# Side-chain chemistry at a nanobody interface with a Peribacillus HTH domain-containing protein

The site on this target, an HTH domain-containing protein from Peribacillus, posed a mixed chemical problem. Its helices and loops placed hydrophobic side chains beside charged groups and exposed backbone, so a binder had to cover nonpolar surface without stranding polar atoms. Every structure and outcome described here was computed rather than measured.

Target sequence: MGLLVIGIPSTDANERVSAITQALNNEFGIPVETISLFSNLESEDIKKFMKENDSLSIEKRYKLAVTVLFLHYICK

Starting nanobody: QVQLQESGGGLVQAGGSLRLSCAASGTVGDVRTSGWYRQAPGKQREWVAGIFKKGIALYADFVKGRFTISRDNAKNTVFLQMNSLKPEDTAVYYCNRVIKSGGTIYNPWGKGTQVTVSS

This is the structural model for those sequences.
Amino acid sequence: MGLLVIGIPSTDANERVSAITQALNNEFGIPVETISLFSNLESEDIKKFMKENDSLSIEKRYKLAVTVLFLHYICK
Amino acid sequence: QVQLQESGGGLVQAGGSLRLSCAASGTVGDVRTSGWYRQAPGKQREWVAGIFKKGIALYADFVKGRFTISRDNAKNTVFLQMNSLKPEDTAVYYCNRVIKSGGTIYNPWGKGTQVTVSS
Repeated sequence: MGLLVIGIPSTDANERVSAITQALNNEFGIPVETISLFSNLESEDIKKFMKENDSLSIEKRYKLAVTVLFLHYICK
Repeated sequence: QVQLQESGGGLVQAGGSLRLSCAASGTVGDVRTSGWYRQAPGKQREWVAGIFKKGIALYADFVKGRFTISRDNAKNTVFLQMNSLKPEDTAVYYCNRVIKSGGTIYNPWGKGTQVTVSS
């Protein structure tokens, strides 16, 4: 994961989390329901977030980010 | 082209066990995930379990420790050990894989094997 430095303010962490979430589903075959189980988020909230990257509260985004980073690590 | 064939289904009494097998024919690229799904009459297909490249297994919540996914890489085969079966486990069980080859993702599916659990 690249460091976010003060000179790269346009980097969107939401877009990165969304990309990892989509890769887990599309490239590794992990169902959204599994991501839901591990993150304790509703499947519909995760699906909406993948379409609208600003639709989750900060707390929910943190839960999702931790979950998808872990799952991505174990799938590689 | 990769082809998948499930076997091991059948009729079993509630509380019983079955072991499903999924054999793959052909040499494949980077197998990322091997998984099991099921579909009961009138329901959508649902994920049951997956085993990933590093050998870690994940399960759907309804499994609750009753099923175990495993693999034999030498035989290019994936298994689903199903214990403490319930009538609600009655379904056609499908295996699939997620394979990366030449930069492309492939998702072959088996034709399914019927599991019927009588009360």

Numbering is sequential along each chain, not by an antibody scheme. In the starting model, the binder's CDR1 and CDR3 met target Glu27 and Phe28, while CDR2 covered Ile30, Phe38 and Tyr73 to Lys76. Framework Trp47 and Asp61 touched target Pro31, Thr34 and Leu37. All changes were in the binder, and each mutant was compared with the baseline, the best design up to that point.

## 1. Arg32His and Lys54Arg

Arg32His with Lys54Arg decreased predicted affinity. In CDR1, Arg32 had formed a salt bridge and a backbone hydrogen bond with target Glu27 and lain against Phe28. In CDR2, Lys54 had hydrogen-bonded to the target's Tyr73 backbone. The mutant could not be placed reliably, but histidine, shorter and mostly neutral, was a plausible reason.

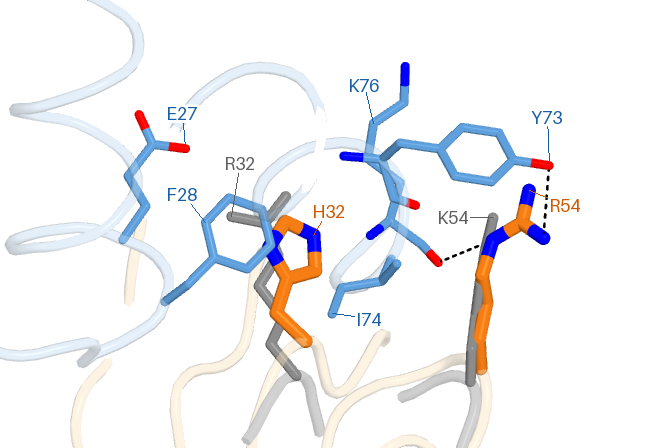
Lys54Arg and Arg32His near target Glu27, Phe28, Tyr73, Ile74 and Lys76, with old side chains gray, new ones orange and target residues blue. Only one of the repeated predictions is pictured each time, with dashes for its possible hydrogen bonds; only those that persist from model to model count as bonds in the text.

## 2. Arg32Met and Phe52Lys

The modelled interaction got weaker with Arg32Met and Phe52Lys. Methionine removed the charge facing target Glu27, while lysine put one where the CDR2 ring had covered target Ile30 and Cys75. Either could have been costly, and no dependable pose emerged.

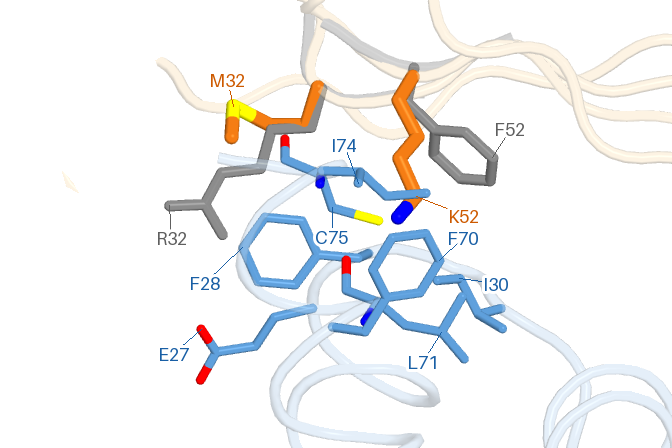
Phe52Lys and Arg32Met, laid onto the baseline pose, near target Glu27, Phe28, Ile30 and Cys75.

## 3. Tyr59Phe and Val98Gly

Combining Tyr59Phe and Val98Gly lowered predicted affinity and left the binding position uncertain. Tyr59 in CDR2 had only grazed target Leu37, whereas Val98 in CDR3 had rested on Phe28. Glycine may have uncovered that ring and loosened the loop.

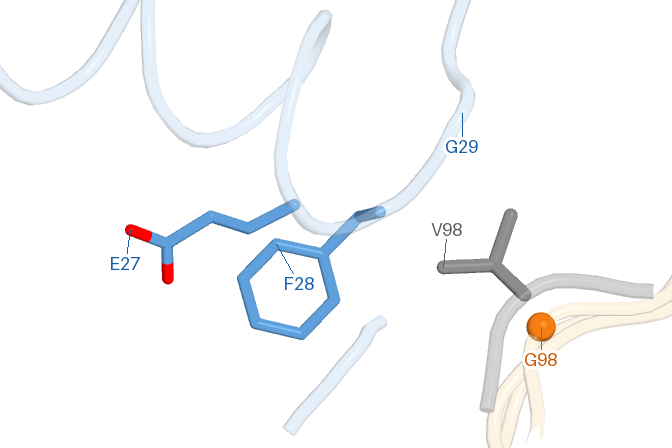
Val98Gly, superimposed on the baseline pose, beside target Glu27, Phe28 and Gly29.

## 4. Lys54Arg and Val98Arg

With Lys54Arg and Val98Arg, the modelled interaction got stronger. Arg98 kept valine's contact with target Phe28, reached Gly29 and hydrogen-bonded to the Asn26 backbone. Arg54 retained lysine's bond to the target's Tyr73 backbone and added one to that of Lys76. Binder Phe52 and Leu58 also gained contacts with target Phe28 and Ile30, respectively.

Arginine's long stem and hydrogen-donating tip probably suited nonpolar surface edged by backbone carbonyls, although the two contributions could not be separated. This mutant became the baseline.

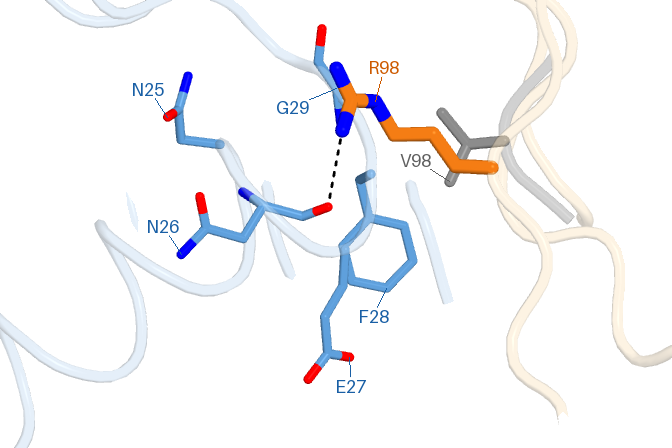
Val98Arg beside the target stretch from Asn25 to Gly29.

## 5. Phe52Tyr and Ile56Val

Predicted affinity fell after Phe52Tyr and Ile56Val, both in CDR2. Tyrosine touched target Phe28, Ile30 and Cys75 just as phenylalanine had, and valine stayed on Ile74. These unchanged contacts did not explain the decrease.

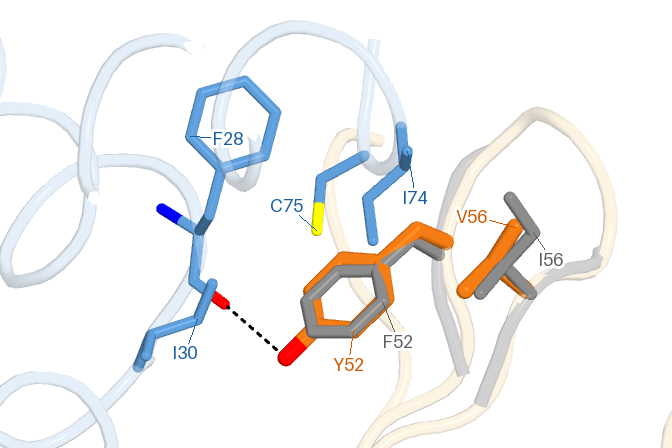
Phe52Tyr and Ile56Val with target Phe28, Ile30, Ile74 and Cys75.

## 6. Phe52Tyr and Ile105Leu

Pairing Phe52Tyr with Ile105Leu weakened the modelled interaction. Leu105 in CDR3 kept isoleucine's contact with target Glu27, and binder Lys53 gained one with Lys76. Tyr52, however, lost touch with target Phe28 and made no hydrogen bond, so its hydroxyl may have gone unsatisfied.

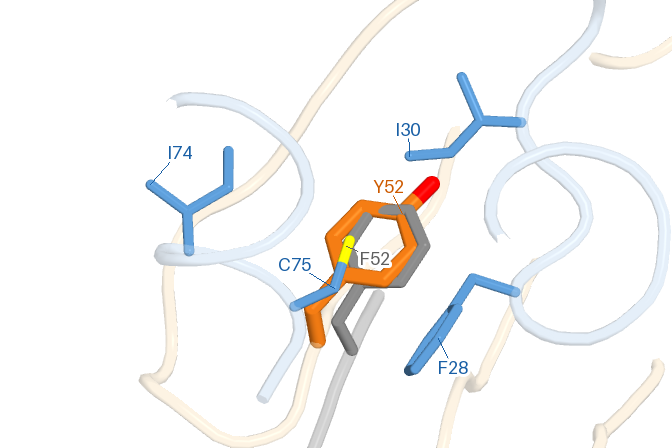
Phe52Tyr among target Phe28, Ile30, Ile74 and Cys75.

## 7. Arg54Leu, Arg98Lys and Lys100Arg

Arg54Leu, Arg98Lys and Lys100Arg together decreased predicted affinity sharply, leaving no trustworthy pose. Leucine could not reproduce Arg54's side-chain hydrogen bonding at target Tyr73 and Lys76. The CDR3 changes preserved charge but reshaped the groups that had bonded to the target's Asn26 backbone and formed a salt bridge with Glu27, so charge alone may not have sufficed.

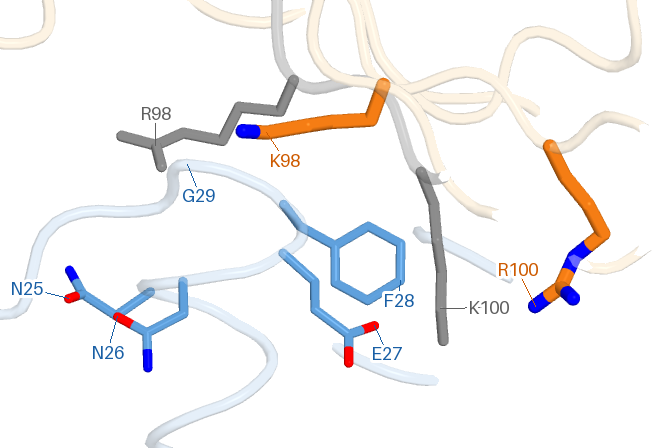
Arg98Lys and Lys100Arg alongside target Asn25 to Gly29.

## 8. Arg32Ser and Arg54Leu

The mutant carrying Arg32Ser and Arg54Leu had a much weaker modelled interaction and no settled position. Serine lacked the reach and charge to pair with target Glu27, and leucine again offered no donor to Tyr73 or Lys76. Polar anchors were probably lost at both ends of the site.

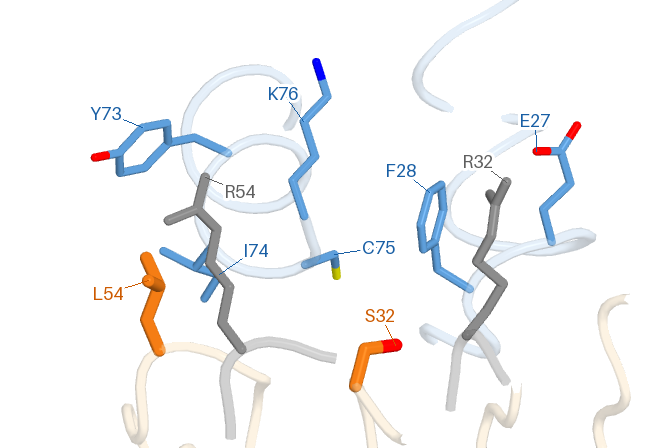
Arg54Leu and Arg32Ser with target Glu27, Phe28 and Tyr73 to Lys76.

## 9. Arg32Asp and Phe52Leu

A large drop in predicted affinity followed Arg32Asp and Phe52Leu. Aspartate would be expected to repel target Glu27, arginine's former partner, and leucine offered less surface to Phe28, Ile30 and Cys75. Neither explanation could be checked against a reliable pose.

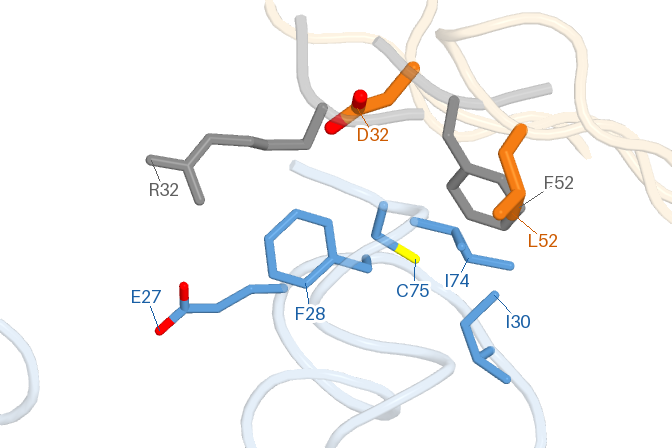
Phe52Leu and Arg32Asp near target Glu27, Phe28, Ile30 and Cys75.

## 10. Thr33Gln and Phe52Tyr

Thr33Gln with Phe52Tyr increased predicted affinity. In CDR1, glutamine stayed against target Phe28 but gave up threonine's hydrogen bond to its backbone. Tyr52 now bonded to that backbone while keeping its ring on Phe28, Ile30 and Cys75. Binder Arg54 stopped packing against target Lys76.

Tyrosine had made no such bond in mutants 5 and 6, where Thr33 remained. Replacing threonine may therefore have freed a partner for the hydroxyl. Both changes were carried forward.

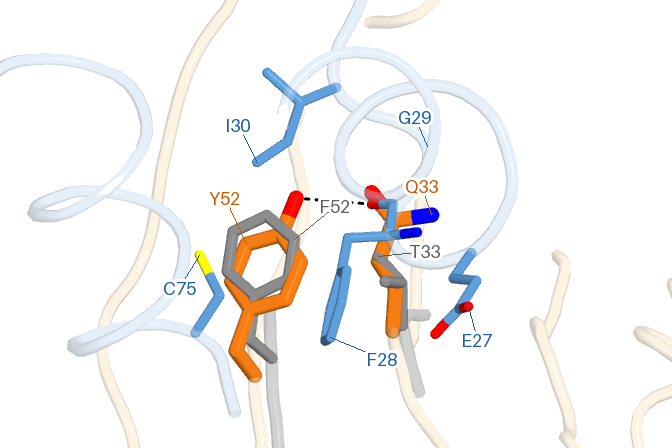
Phe52Tyr and Thr33Gln with target Glu27 to Ile30 and Cys75.

## 11. Arg32Tyr, Ile56Lys and Ile105Asn

Introducing Arg32Tyr, Ile56Lys and Ile105Asn greatly weakened the modelled interaction, and the pose became uncertain. Tyrosine could not replace the salt bridge to target Glu27. Lysine brought charge near Ile74, which Ile56 had only brushed, and asparagine removed a hydrophobic contact with Glu27. Any of these may have contributed.

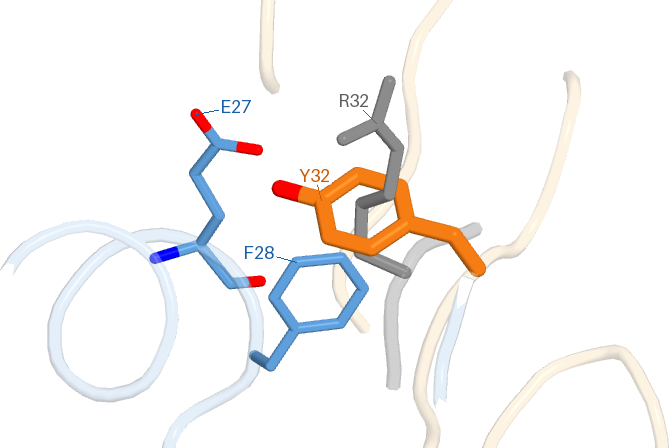
Arg32Tyr, overlaid on the baseline pose, beside target Glu27 and Phe28.

## 12. Ile56Thr, Leu58Lys and Ile105Leu

Predicted affinity decreased steeply with Ile56Thr, Leu58Lys and Ile105Leu. The first two made CDR2 more polar opposite target Ile74 and Ile30, a likely mismatch, while the third altered the branching beside Glu27. No credible placement was available to distinguish their effects.

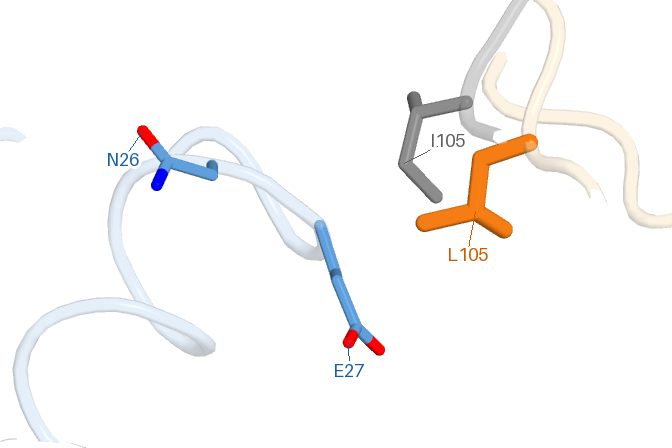
Ile105Leu, laid onto the baseline pose, next to target Asn26 and Glu27.

## 13. Arg32Lys, Tyr52Phe and Arg54Asn

Arg32Lys, Tyr52Phe and Arg54Asn made the modelled interaction far weaker, with no well-defined complex. Lysine kept a positive charge for target Glu27, but phenylalanine lacked the hydroxyl that had bonded to Phe28. Asparagine was probably too short to reach the target's Lys76 backbone as arginine had.

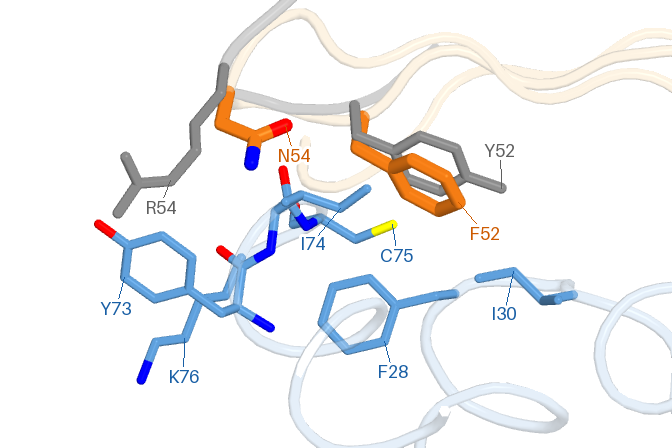
Tyr52Phe and Arg54Asn, superimposed on the baseline pose, with target Phe28, Ile30 and Tyr73 to Lys76.

## 14. Lys53Arg, Ile56Val and Ser101Arg

Predicted affinity rose with Lys53Arg, Ile56Val and Ser101Arg. Arg53 in CDR2 kept lysine's contact with target Lys76, and Val56 settled against Ile74, which isoleucine had scarcely reached. Position 101 in CDR3 made no persistent contact before or after. Binder Gln33 gained target Gly29, while Arg54 lost its bond to the Lys76 backbone.

Closer packing may have helped, but Ile56Val had also appeared in the weaker mutant 5, and no single change could be credited. All three entered the baseline.

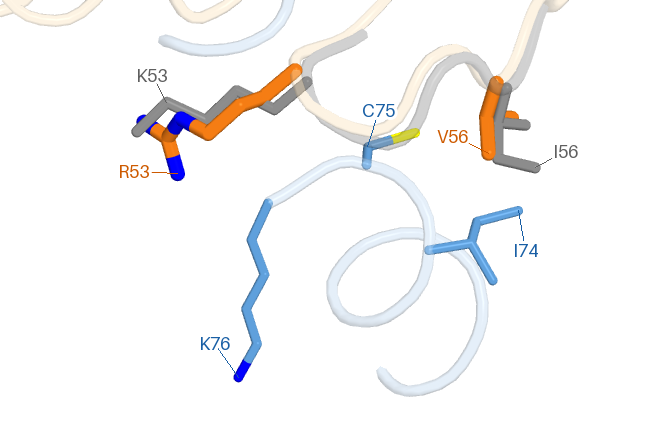
Lys53Arg and Ile56Val beside target Ile74, Cys75 and Lys76.

## 15. Tyr52Val and Ile105Thr

Tyr52Val with Ile105Thr weakened the modelled interaction markedly and gave no convincing pose. Valine had neither the ring that had spanned target Phe28, Ile30 and Cys75 nor the hydroxyl, and probably left a gap. Threonine offered less nonpolar surface to target Glu27.

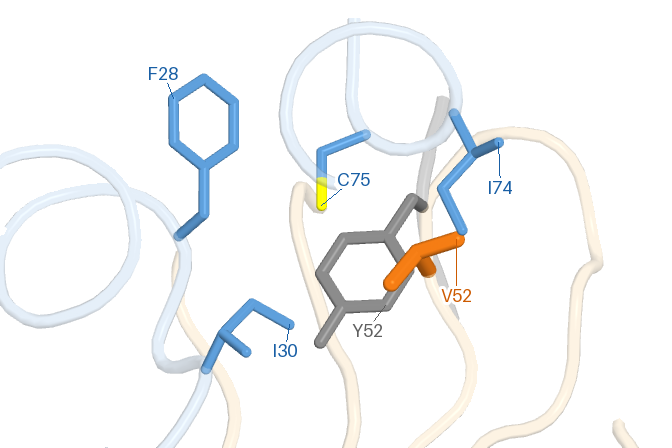
Tyr52Val among target Phe28, Ile30, Ile74 and Cys75.

## 16. Arg98Thr and Ile105His

After Arg98Thr and Ile105His, predicted affinity was far lower. Both new residues touched and hydrogen-bonded to target Glu27, threonine through that residue's backbone. However, Arg98's bond to target Asn26 and its contacts with Phe28 and Gly29 disappeared. Binder Arg32 and Lys100 no longer packed against Glu27, and Gln33 left Gly29. The new bonds apparently could not compensate for this wider loss.

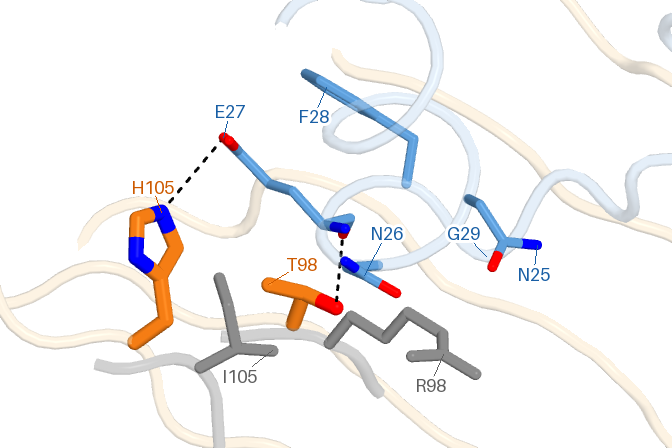
Arg98Thr and Ile105His along target Asn25 to Gly29.

## The resulting design and the target's preferences

Mutant 14 was the best overall, with a confidently modelled interface and much higher predicted affinity than the start. It carried Thr33Gln, Phe52Tyr, Lys53Arg, Lys54Arg, Ile56Val, Val98Arg and Ser101Arg.

Final nanobody: QVQLQESGGGLVQAGGSLRLSCAASGTVGDVRQSGWYRQAPGKQREWVAGIYRRGVALYADFVKGRFTISRDNAKNTVFLQMNSLKPEDTAVYYCNRRIKRGGTIYNPWGKGTQVTVSS

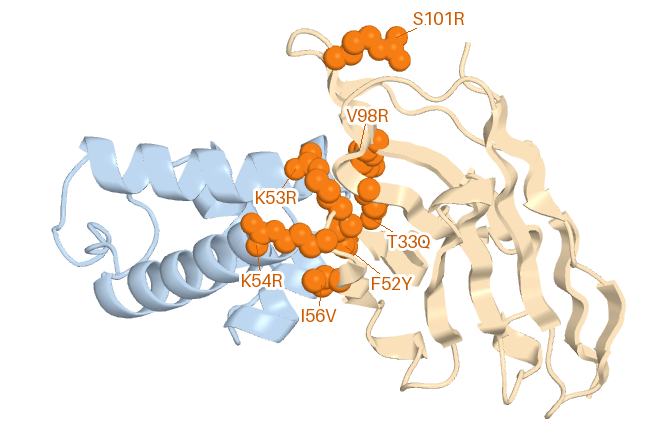
The final complex, with the target pale blue, the binder pale orange and side chains that differ from the start as orange spheres.

Because changes always came in groups, preferences at individual positions remained inferences. Around target Asn26 to Gly29, the predictions favored long, positive binder side chains: Arg32 and Lys100 paired with Glu27, and Arg98 covered Phe28 while bonding to the Asn26 backbone. Ile105 added nonpolar packing against Glu27.

Over target Phe28, Ile30 and Cys75, they favored an aromatic ring at binder position 52, with tyrosine preferred only alongside Gln33. Aliphatic Val56 and Leu58 suited target Ile74 and Ile30, while Arg54 supplied a long donor to the Tyr73 backbone.

The predictions disfavored mutants that replaced Arg32, shortened position 54 or the arginine at 98, removed the ring at 52, or put polar side chains at 56, 58 or 105.